# Fitting a nanobody to a colanic acid biosynthesis acetyltransferase

The surface this nanobody covered on its target, a bacterial colanic acid biosynthesis acetyltransferase, was made mostly of loops. It mixed exposed hydrophobic side chains with glycines, polar groups and acidic residues. All structures and effects on binding described here were computed, and none was measured.

Target sequence: MFGAKLPWRCQIAGSVRVYFPWALCVGKHVAISHGVVLYNLGGISIGSRVVISQDVYFCGGTHDYTNPTFPLVQMPIVIGDDVWIGAGAFIGPGVTVGQGAVVGARAVVTKDVLPWKVVAGNPASIIKDRLIPHPQNDLS

Starting nanobody: EVQLVESGGGLVQAGGSLRLSCVASGITSGLDSAAWYRQPPGNERDWVATIIGDYTVYADSVKGRFTVSRDNAKNTLYLQMNSLEPEDTATYYCWDKDRRIWGQGTLVTVSS

Co-folded model of the target and the binder:
Amino acid sequence: MFGAKLPWRCQIAGSVRVYFPWALCVGKHVAISHGVVLYNLGGISIGSRVVISQDVYFCGGTHDYTNPTFPLVQMPIVIGDDVWIGAGAFIGPGVTVGQGAVVGARAVVTKDVLPWKVVAGNPASIIKDRLIPHPQNDLS
Amino acid sequence: EVQLVESGGGLVQAGGSLRLSCVASGITSGLDSAAWYRQPPGNERDWVATIIGDYTVYADSVKGRFTVSRDNAKNTLYLQMNSLEPEDTATYYCWDKDRRIWGQGTLVTVSS
């Protein structure tokens, strides 16, 4: 039945698909919009204060095409704190998206994203630095 | 040829500490994107921690107890493990994310 969910901890749309729920870790204050697919064969760890826009695809598995048998390689995806992922983006196997990075809409991310970078395109590449945020509590 | 060699494992009492090292040879640019994994006896490899540039991130089960660090002058990745528990018993592996190379592992046994 229904349990009351604290509104500001996490907001996960009902259409979100999680292939392996036991292999998903999610921090606090995470929003995951409609149509998001978490294909988390190797696991997915999502930090806190993360926004994942609609139709983002996380691909946690791949085949090693250099191996004659092409075995599926379990490669976890790690999303840092304060990350924003734009609508329709693809996050490839083994990718770490560093704290505060922004992934542009429909970007195809196949390599790690360093903290506080904005990436876009297919394949995604750095297009600029995100402004260095000052948390609200640090202002005097 | 690039190789990763882990060391520093051993037997330790619960509540104790260990520092693991992963030394990379055959590289010229250091271990800029790397991770630690562990494989408990009879189980699959589990992610422990990742470092990319200056960014570090940890599995929930080890946050606050484990710290990853790197010394690029020595091409060495470290895992400082504090407040060890029997559930931390595993073979610990270093993973070079850019080159996609595993180390051979070092066994950590935490006794009650």
């Amino acid at each position: 039945m229904f349990g009351a969910k604290l509104p500001w901890r996490c907001q996960i749309a009902g259409s979100v698909r999680v292939y392996f729920p036991w292999a998903l870790c999610v921090g606090k204050h995470v929003a995951i919009s409609h149509g998001v697919v978490l294909y988390n064969l190797g696991g997915i760890s999502i930090g806190s204060r993360v926004v994942i826009s609609q139709d983002v695809y996380f691909c946690g598995g791949t085949h090693d095409y250099t191996n004659p048998t092409f075995p599926l390689v379990q490669m976890p995806i790690v999303i840092g704190d304060d990350v924003w992922i734009g609508a329709g983006a693809f996050i490839g196997p083994g990718v770490t998206v560093g704290q505060g990075a922004v992934v542009g809409a429909r970007a195809v991310v196949t390599k790690d994203v360093l903290p506080w970078k904005v990436v876009a395109g297919n394949p995604a590449s750095i297009i600029k630095d995100r402004l260095i945020p000052h948390p609200q509590n640090d202002l005097s | 040829e690039v190789q990763l060699v882990e060391s520093g494992g051993g037997l330790v009492q619960a509540g104790g500490s260990l520092r693991l090292s992963c030394v990379a040879s055959g590289i010229t640019s250091g271990l800029d994107s790397a991770a630690w994994y562990r494989q408990p006896p009879g189980n699959e490899r589990d992610w422990v921690a990742t470092i990319i540039g200056d960014y570090t991130v940890y599995a929930d089960s080890v946050k606050g107890r484990f710290t990853v660090s790197r010394d690029n002058a020595k091409n060495t990745l470290y895992l400082q493990m504090n407040s060890l528990e029997p559930e931390d018993t595993a073979t610990y592996y270093c993973w070079d994310k850019d080159r996609r190379i595993w180390g051979q592992g070092t066994l950590v046994t935490v006794s009650s």

Residues were numbered sequentially along each chain, without an antibody numbering scheme. Each variant was built on and compared with the best design so far, called the template.

## CDR2 and the target loops facing it

Y55F scored above the starting design. In the binder's CDR2, Y55 had rested against target G80, T96, G98, Q99 and P115. Phenylalanine kept most of that footprint, exchanging target P115 for V78, so removing the hydroxyl may have let the ring settle toward a different nonpolar neighbor. Binder E44, K97 and W102 also gained packing against target L72, D112 and M75, respectively. This variant became the template.

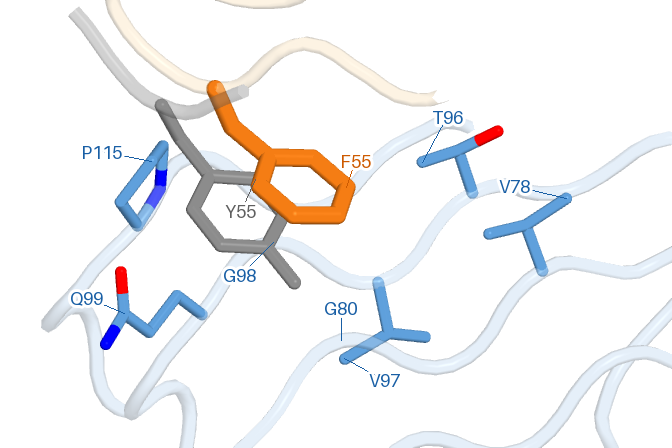
Y55F near target V78, G80, T96 and G98, with the old side chain in gray, the new one in orange and target residues in blue. Throughout, dashed lines are the polar contacts of just the one model drawn; the text follows the consensus of the predictions, so the two can differ.

G53R was computed to be strongly unfavorable and was dropped. Binder G53, also in CDR2, had only grazed target L114, and arginine found no stable partner. The nanobody shifted: its S33 lost a hydrogen bond to target D112, and its Y37 moved from target V73 and M75 to P76. The long, charged side chain may have been hard to accommodate in the original orientation.

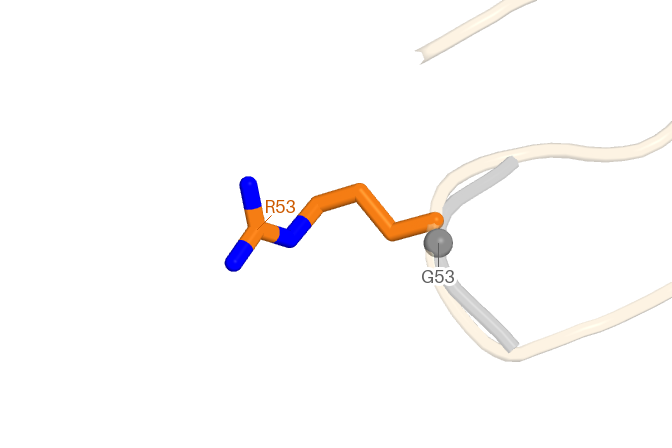
G53R, with the old binder laid onto the new pose and no target residue close enough to draw.

## CDR3 and the patch around target D112

R100P scored far below the template. In CDR3, R100 had lain against target Y65 and T66 and formed a hydrogen bond with Y65. Proline reached only T66, and binder W102 lost contact with target M75. Proline has no hydrogen bond donor and restricts the backbone, either of which could have contributed.

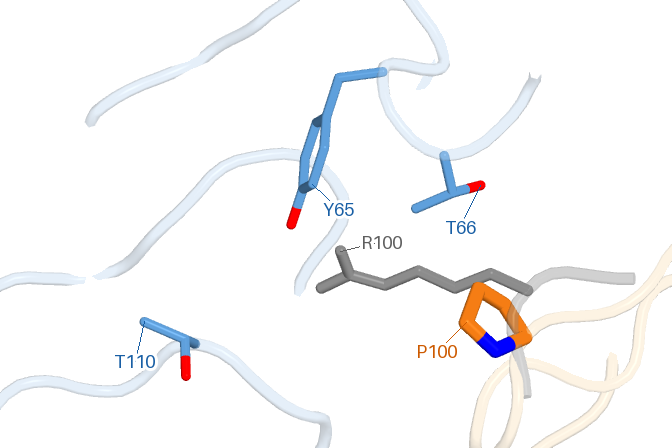
R100P beside target Y65, T66 and T110.

I52Y/K97R was expected to reduce affinity sharply. In the template, CDR2 residue I52 sat against target T96, D112 and L114, while CDR3 residue K97 formed a salt bridge with target D112 and a hydrogen bond to the backbone of target G94. Both replacements were bulkier, but the variant could not be placed reliably on the target, leaving no new contacts to interpret.

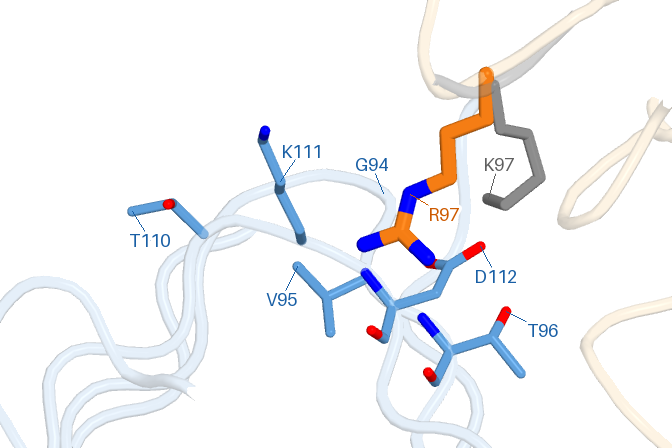
K97R near target G94, T96 and D112, with the variant laid onto the template's pose.

I52Y alone also scored far below the template, so this mutation was enough for a large penalty. Tyrosine still touched target T96, D112 and L114, but the binder changed position, losing the hydrogen bond from its S33 to target D112 and the contacts of its Y37 with target V73 and M75. The ring probably needed more room than the site offered. The template still carried only Y55F.

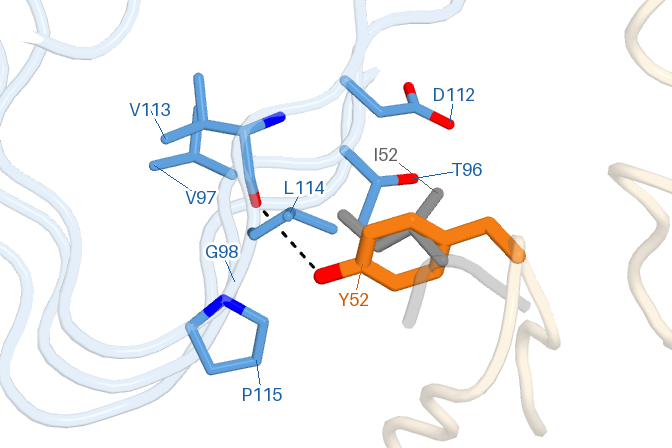
I52Y among target T96, D112 and L114.

## The aromatic contacts and their neighbors

F55W/W95Y was expected to enhance affinity. Binder W55 covered target G80, T96, G98 and Q99, giving up V78 and reaching P115. A broad indole plausibly suited this patch because glycines leave the backbone open to a flat ring. In CDR3, Y95 met target M75 as tryptophan had done.

The binder's framework also gained hydrogen bonds to target Q74, from E44 and, backbone to backbone, from R45. Neither mutation was tested alone, so the credit belonged to the pair, and both were carried forward in the new template.

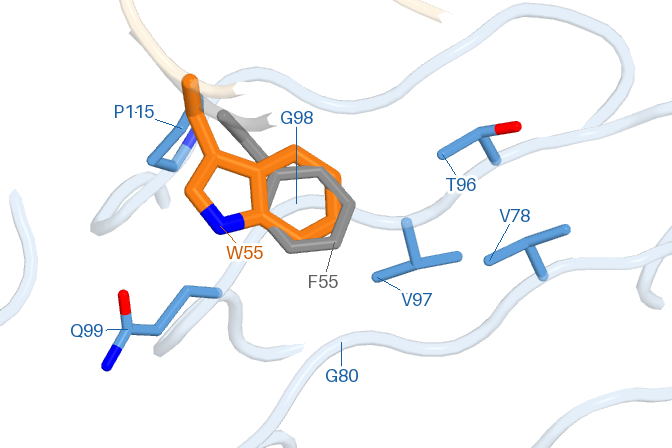
F55W over target G80, T96, G98, Q99 and P115.

I52F/W55Y was computed to be highly unfavorable. Binder F52 left target T96 and touched D112, V113 and L114, while the smaller ring of binder Y55 no longer reached target G80 or Q99. Binder S33 and K97 also lost packing against target D112. Crowding at position 52, reduced coverage at 55, or both could have been responsible.

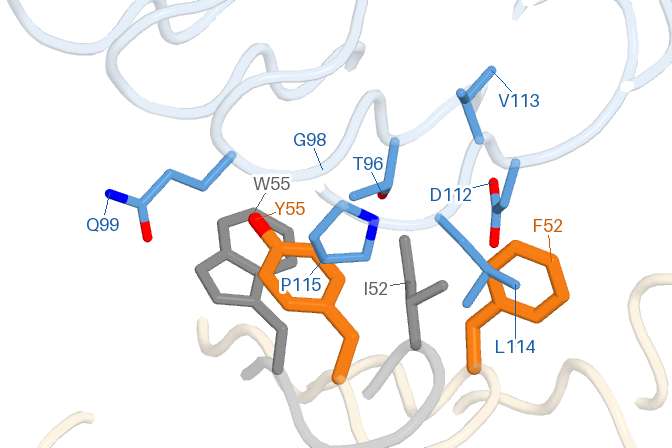
I52F/W55Y with target T96, G98, D112, L114 and P115.

V57S/Y95R scored below the template. In CDR2, serine only brushed target V78, which valine had packed against. Binder R95 made no lasting contact, and target M75 lost both its Y95 and W102 partners on the binder. Although binder W55 picked up target V78, the likely problem was placing polar side chains against two hydrophobic spots.

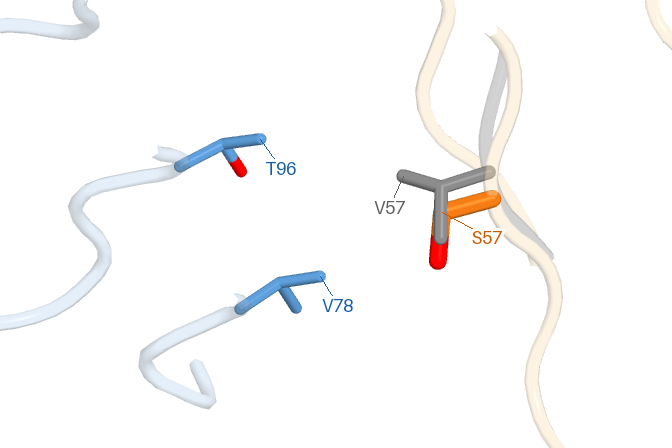
V57S near target V78 and T96.

## CDR2 along target V78, T96 and L114

G53Q scored about level with the template and was not adopted. Glutamine made fuller contact with target L114 than glycine had, while binder E44 lost its packing against target Q74. Position 53 evidently could accept a side chain, but the added contact brought no net predicted gain.

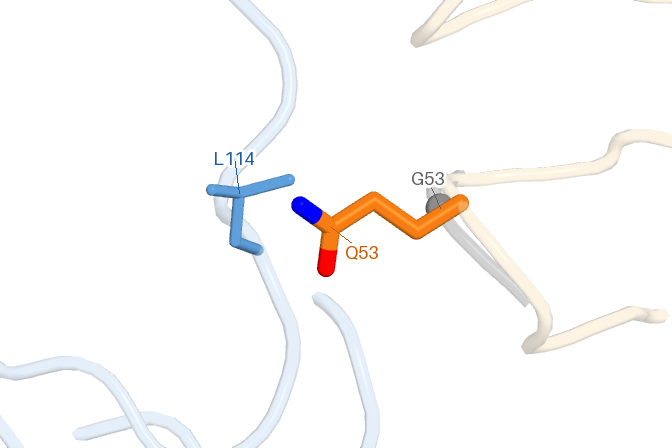
G53Q next to target L114.

T50N/I52K was expected to hurt considerably. In CDR2, N50 formed a hydrogen bond with target T96 in place of threonine's packing. Binder K52 stayed against target D112 and L114 but lost T96, and it formed no salt bridge despite the adjacent acid. Binder W55 also lost target G80 and Q99. The more polar pair may have cost more in packing and desolvation than the hydrogen bond repaid.

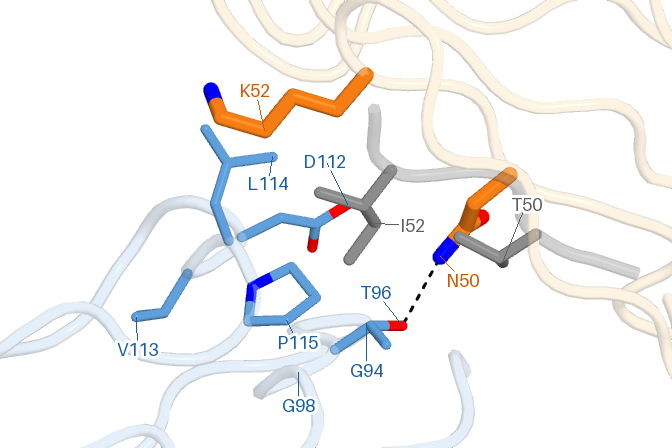
T50N/I52K around target T96, D112 and L114.

V57L scored far below the template. Leucine kept valine's contact with target V78 and extended to T96. At the same time, binder W47, T50 and W102 lost their contacts with target V78, T96 and M75, respectively. The longer side chain seemed to win its extra contact by displacing its neighbors.

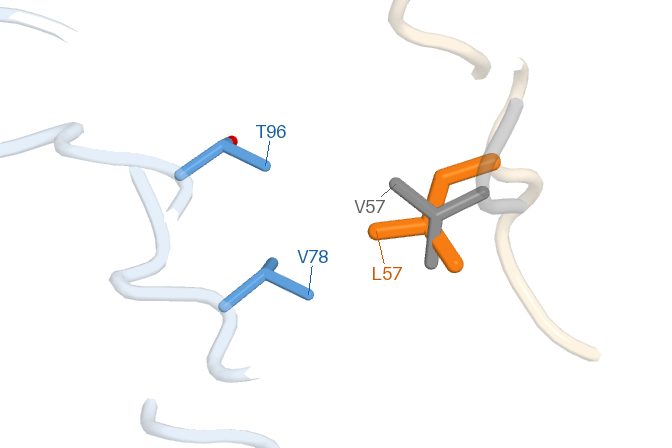
V57L with target V78 and T96.

I52V/V57I was computed to be unfavorable. Binder V52 still met target T96, D112 and L114, and binder I57 still met target V78. The only loss was between binder E44 and target L72, so the contacts did little to explain the result.

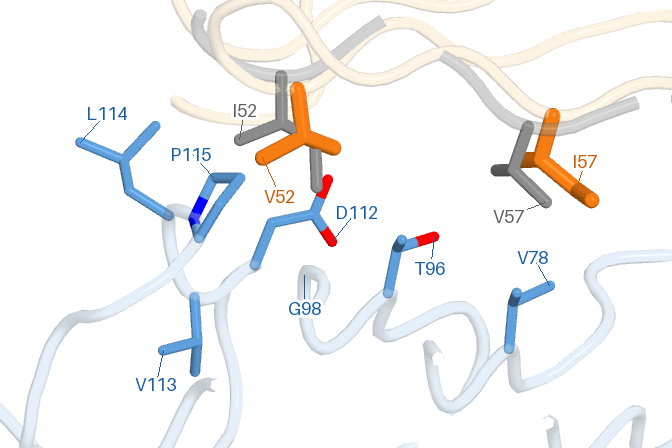
I52V/V57I facing target V78, T96, D112 and L114.

With T50S/I52V, predicted affinity was essentially unchanged. Binder V52 again preserved isoleucine's contacts, while S50, lacking threonine's methyl group, only skimmed target T96. Slightly smaller side chains were thus tolerated at these positions, at least together. The template stayed as it was.

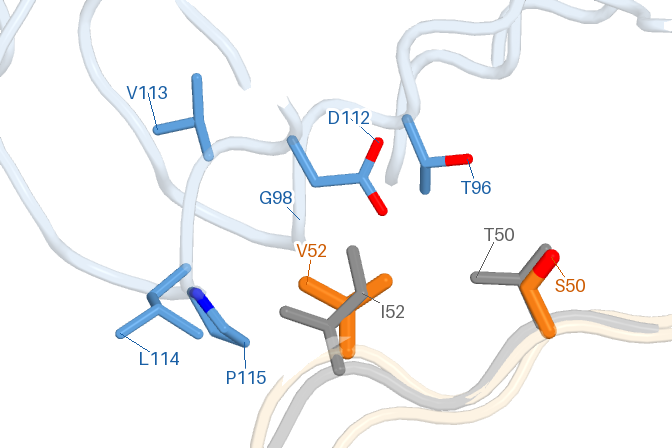
T50S/I52V near target T96, D112 and L114.

## The charged residues of CDR3

K97R on its own was expected to reduce affinity. Arginine retained lysine's hydrogen bonds to target T96 and the G94 backbone, along with the salt bridge to D112. However, it lost close packing against that aspartate, as did binder S33, and binder T50 came away from target T96. Lysine's slimmer tip probably fitted this spot better than a wide guanidinium group of the same charge.

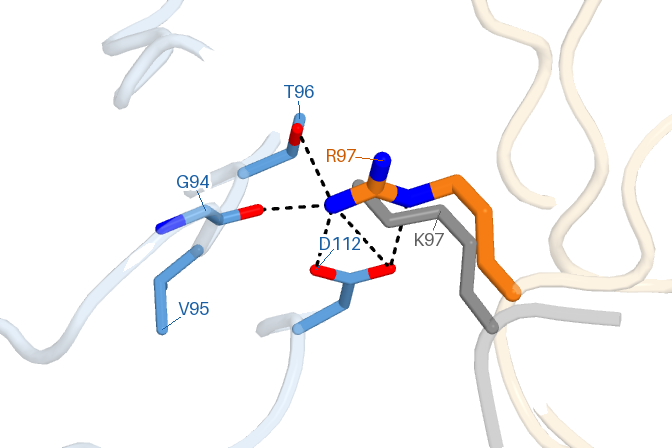
K97R beside target G94, T96 and D112.

Y95E/R100K scored far below the template. Binder E95 had no stable contact to replace tyrosine's with target M75, and binder W102 lost that methionine too. Binder K100 lay against target T66 without arginine's hydrogen bond to Y65, while binder I52 traded target T96 for P115. A carboxylate is a poor partner for methionine, but the missing hydrogen bond may have mattered as well.

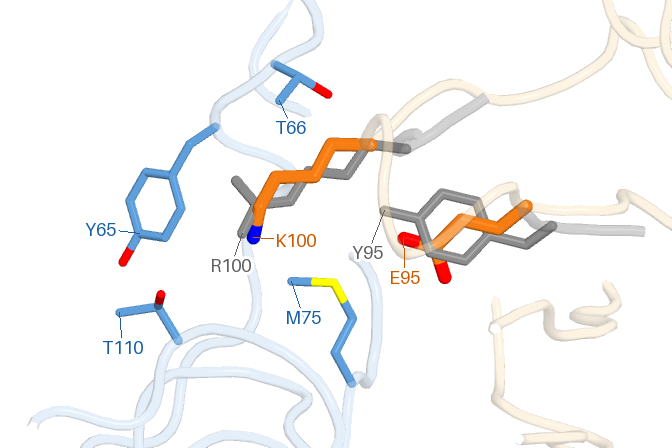
Y95E/R100K with target Y65, T66 and M75.

S33L/R100G was expected to hurt. In CDR1, leucine made only marginal contact with target D112, where the smaller serine had fitted closely. Binder G100 could not keep the hydrogen bond to target Y65 and scarcely reached T66. Target T96 also lost packing from binder I52 and its hydrogen bond with binder K97. Either mutation could have caused the drop, and neither was kept.

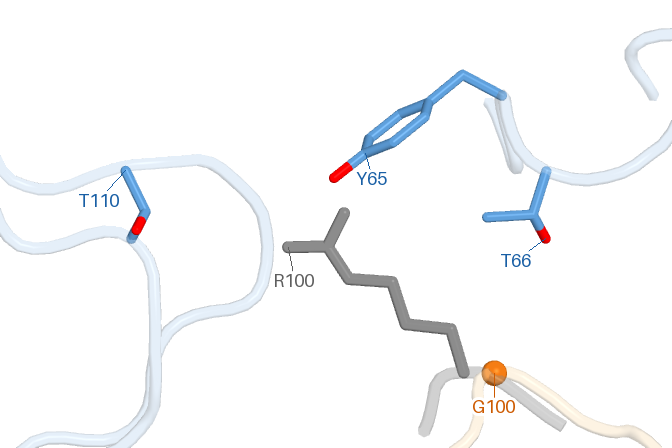
R100G near target Y65, T66 and T110.

## Binder position 50 and target T96

T50V was computed to be unfavorable. Valine has nearly threonine's shape and kept the contact with target T96. Elsewhere, binder S33 lost target D112, binder E44 lost target L72, and binder Y37 moved from target V73 to P76. The hydroxyl at position 50 may have been useful, which would fit serine being tolerated in T50S/I52V, but the local contacts did not show why.

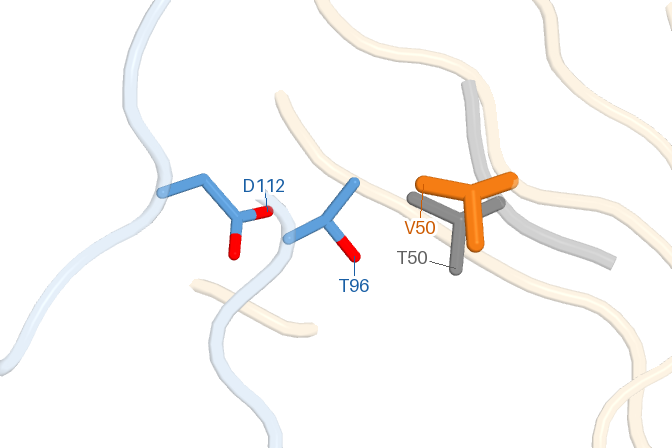
T50V beside target T96 and D112.

## The interface as a whole

The best design was the template produced by Y55F and then F55W/W95Y. Its net change was Y55W/W95Y, and it scored far above the starting nanobody, with a confidently predicted interface.

Final nanobody: EVQLVESGGGLVQAGGSLRLSCVASGITSGLDSAAWYRQPPGNERDWVATIIGDWTVYADSVKGRFTVSRDNAKNTLYLQMNSLEPEDTATYYCYDKDRRIWGQGTLVTVSS

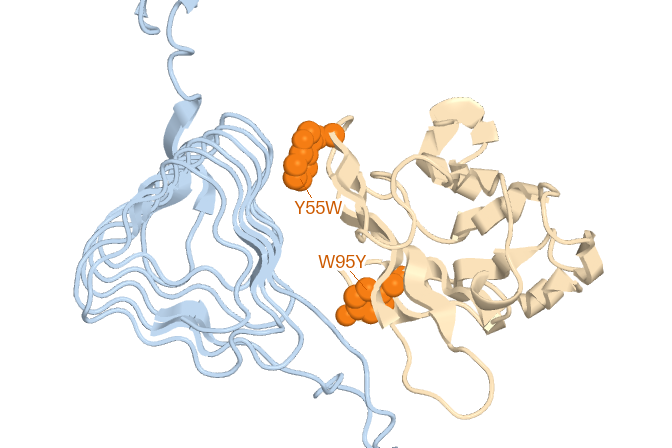
The final complex, with the target in pale blue, the binder in pale orange and the side chains changed by Y55W/W95Y as orange spheres.

The predictions favored aromatic side chains on two patches. At binder position 55, over target G80, T96, G98 and Q99, phenylalanine did better than tyrosine, and tryptophan paired with Y95 did better still. At position 95, a ring maintained contact with target M75, whereas both variants carrying a charge there lost it.

In the rest of CDR2, they favored compact residues: isoleucine or possibly valine at 52, valine at 57, and a small hydroxyl-bearing residue at 50. The preferred polar anchors were binder K97, against target G94, T96 and D112, and binder R100, against target Y65. Framework residues Y37, E44, R45, W47 and W102 covered the target from L72 to V78, though they were never mutated.

The single changes to avoid, by these predictions, were valine at 50, tyrosine at 52, arginine at 53 or 97, leucine at 57 and proline at 100. Several kept or even added local contacts while others were lost nearby, so the favored side chains were those that fitted their own patch and left their neighbors seated.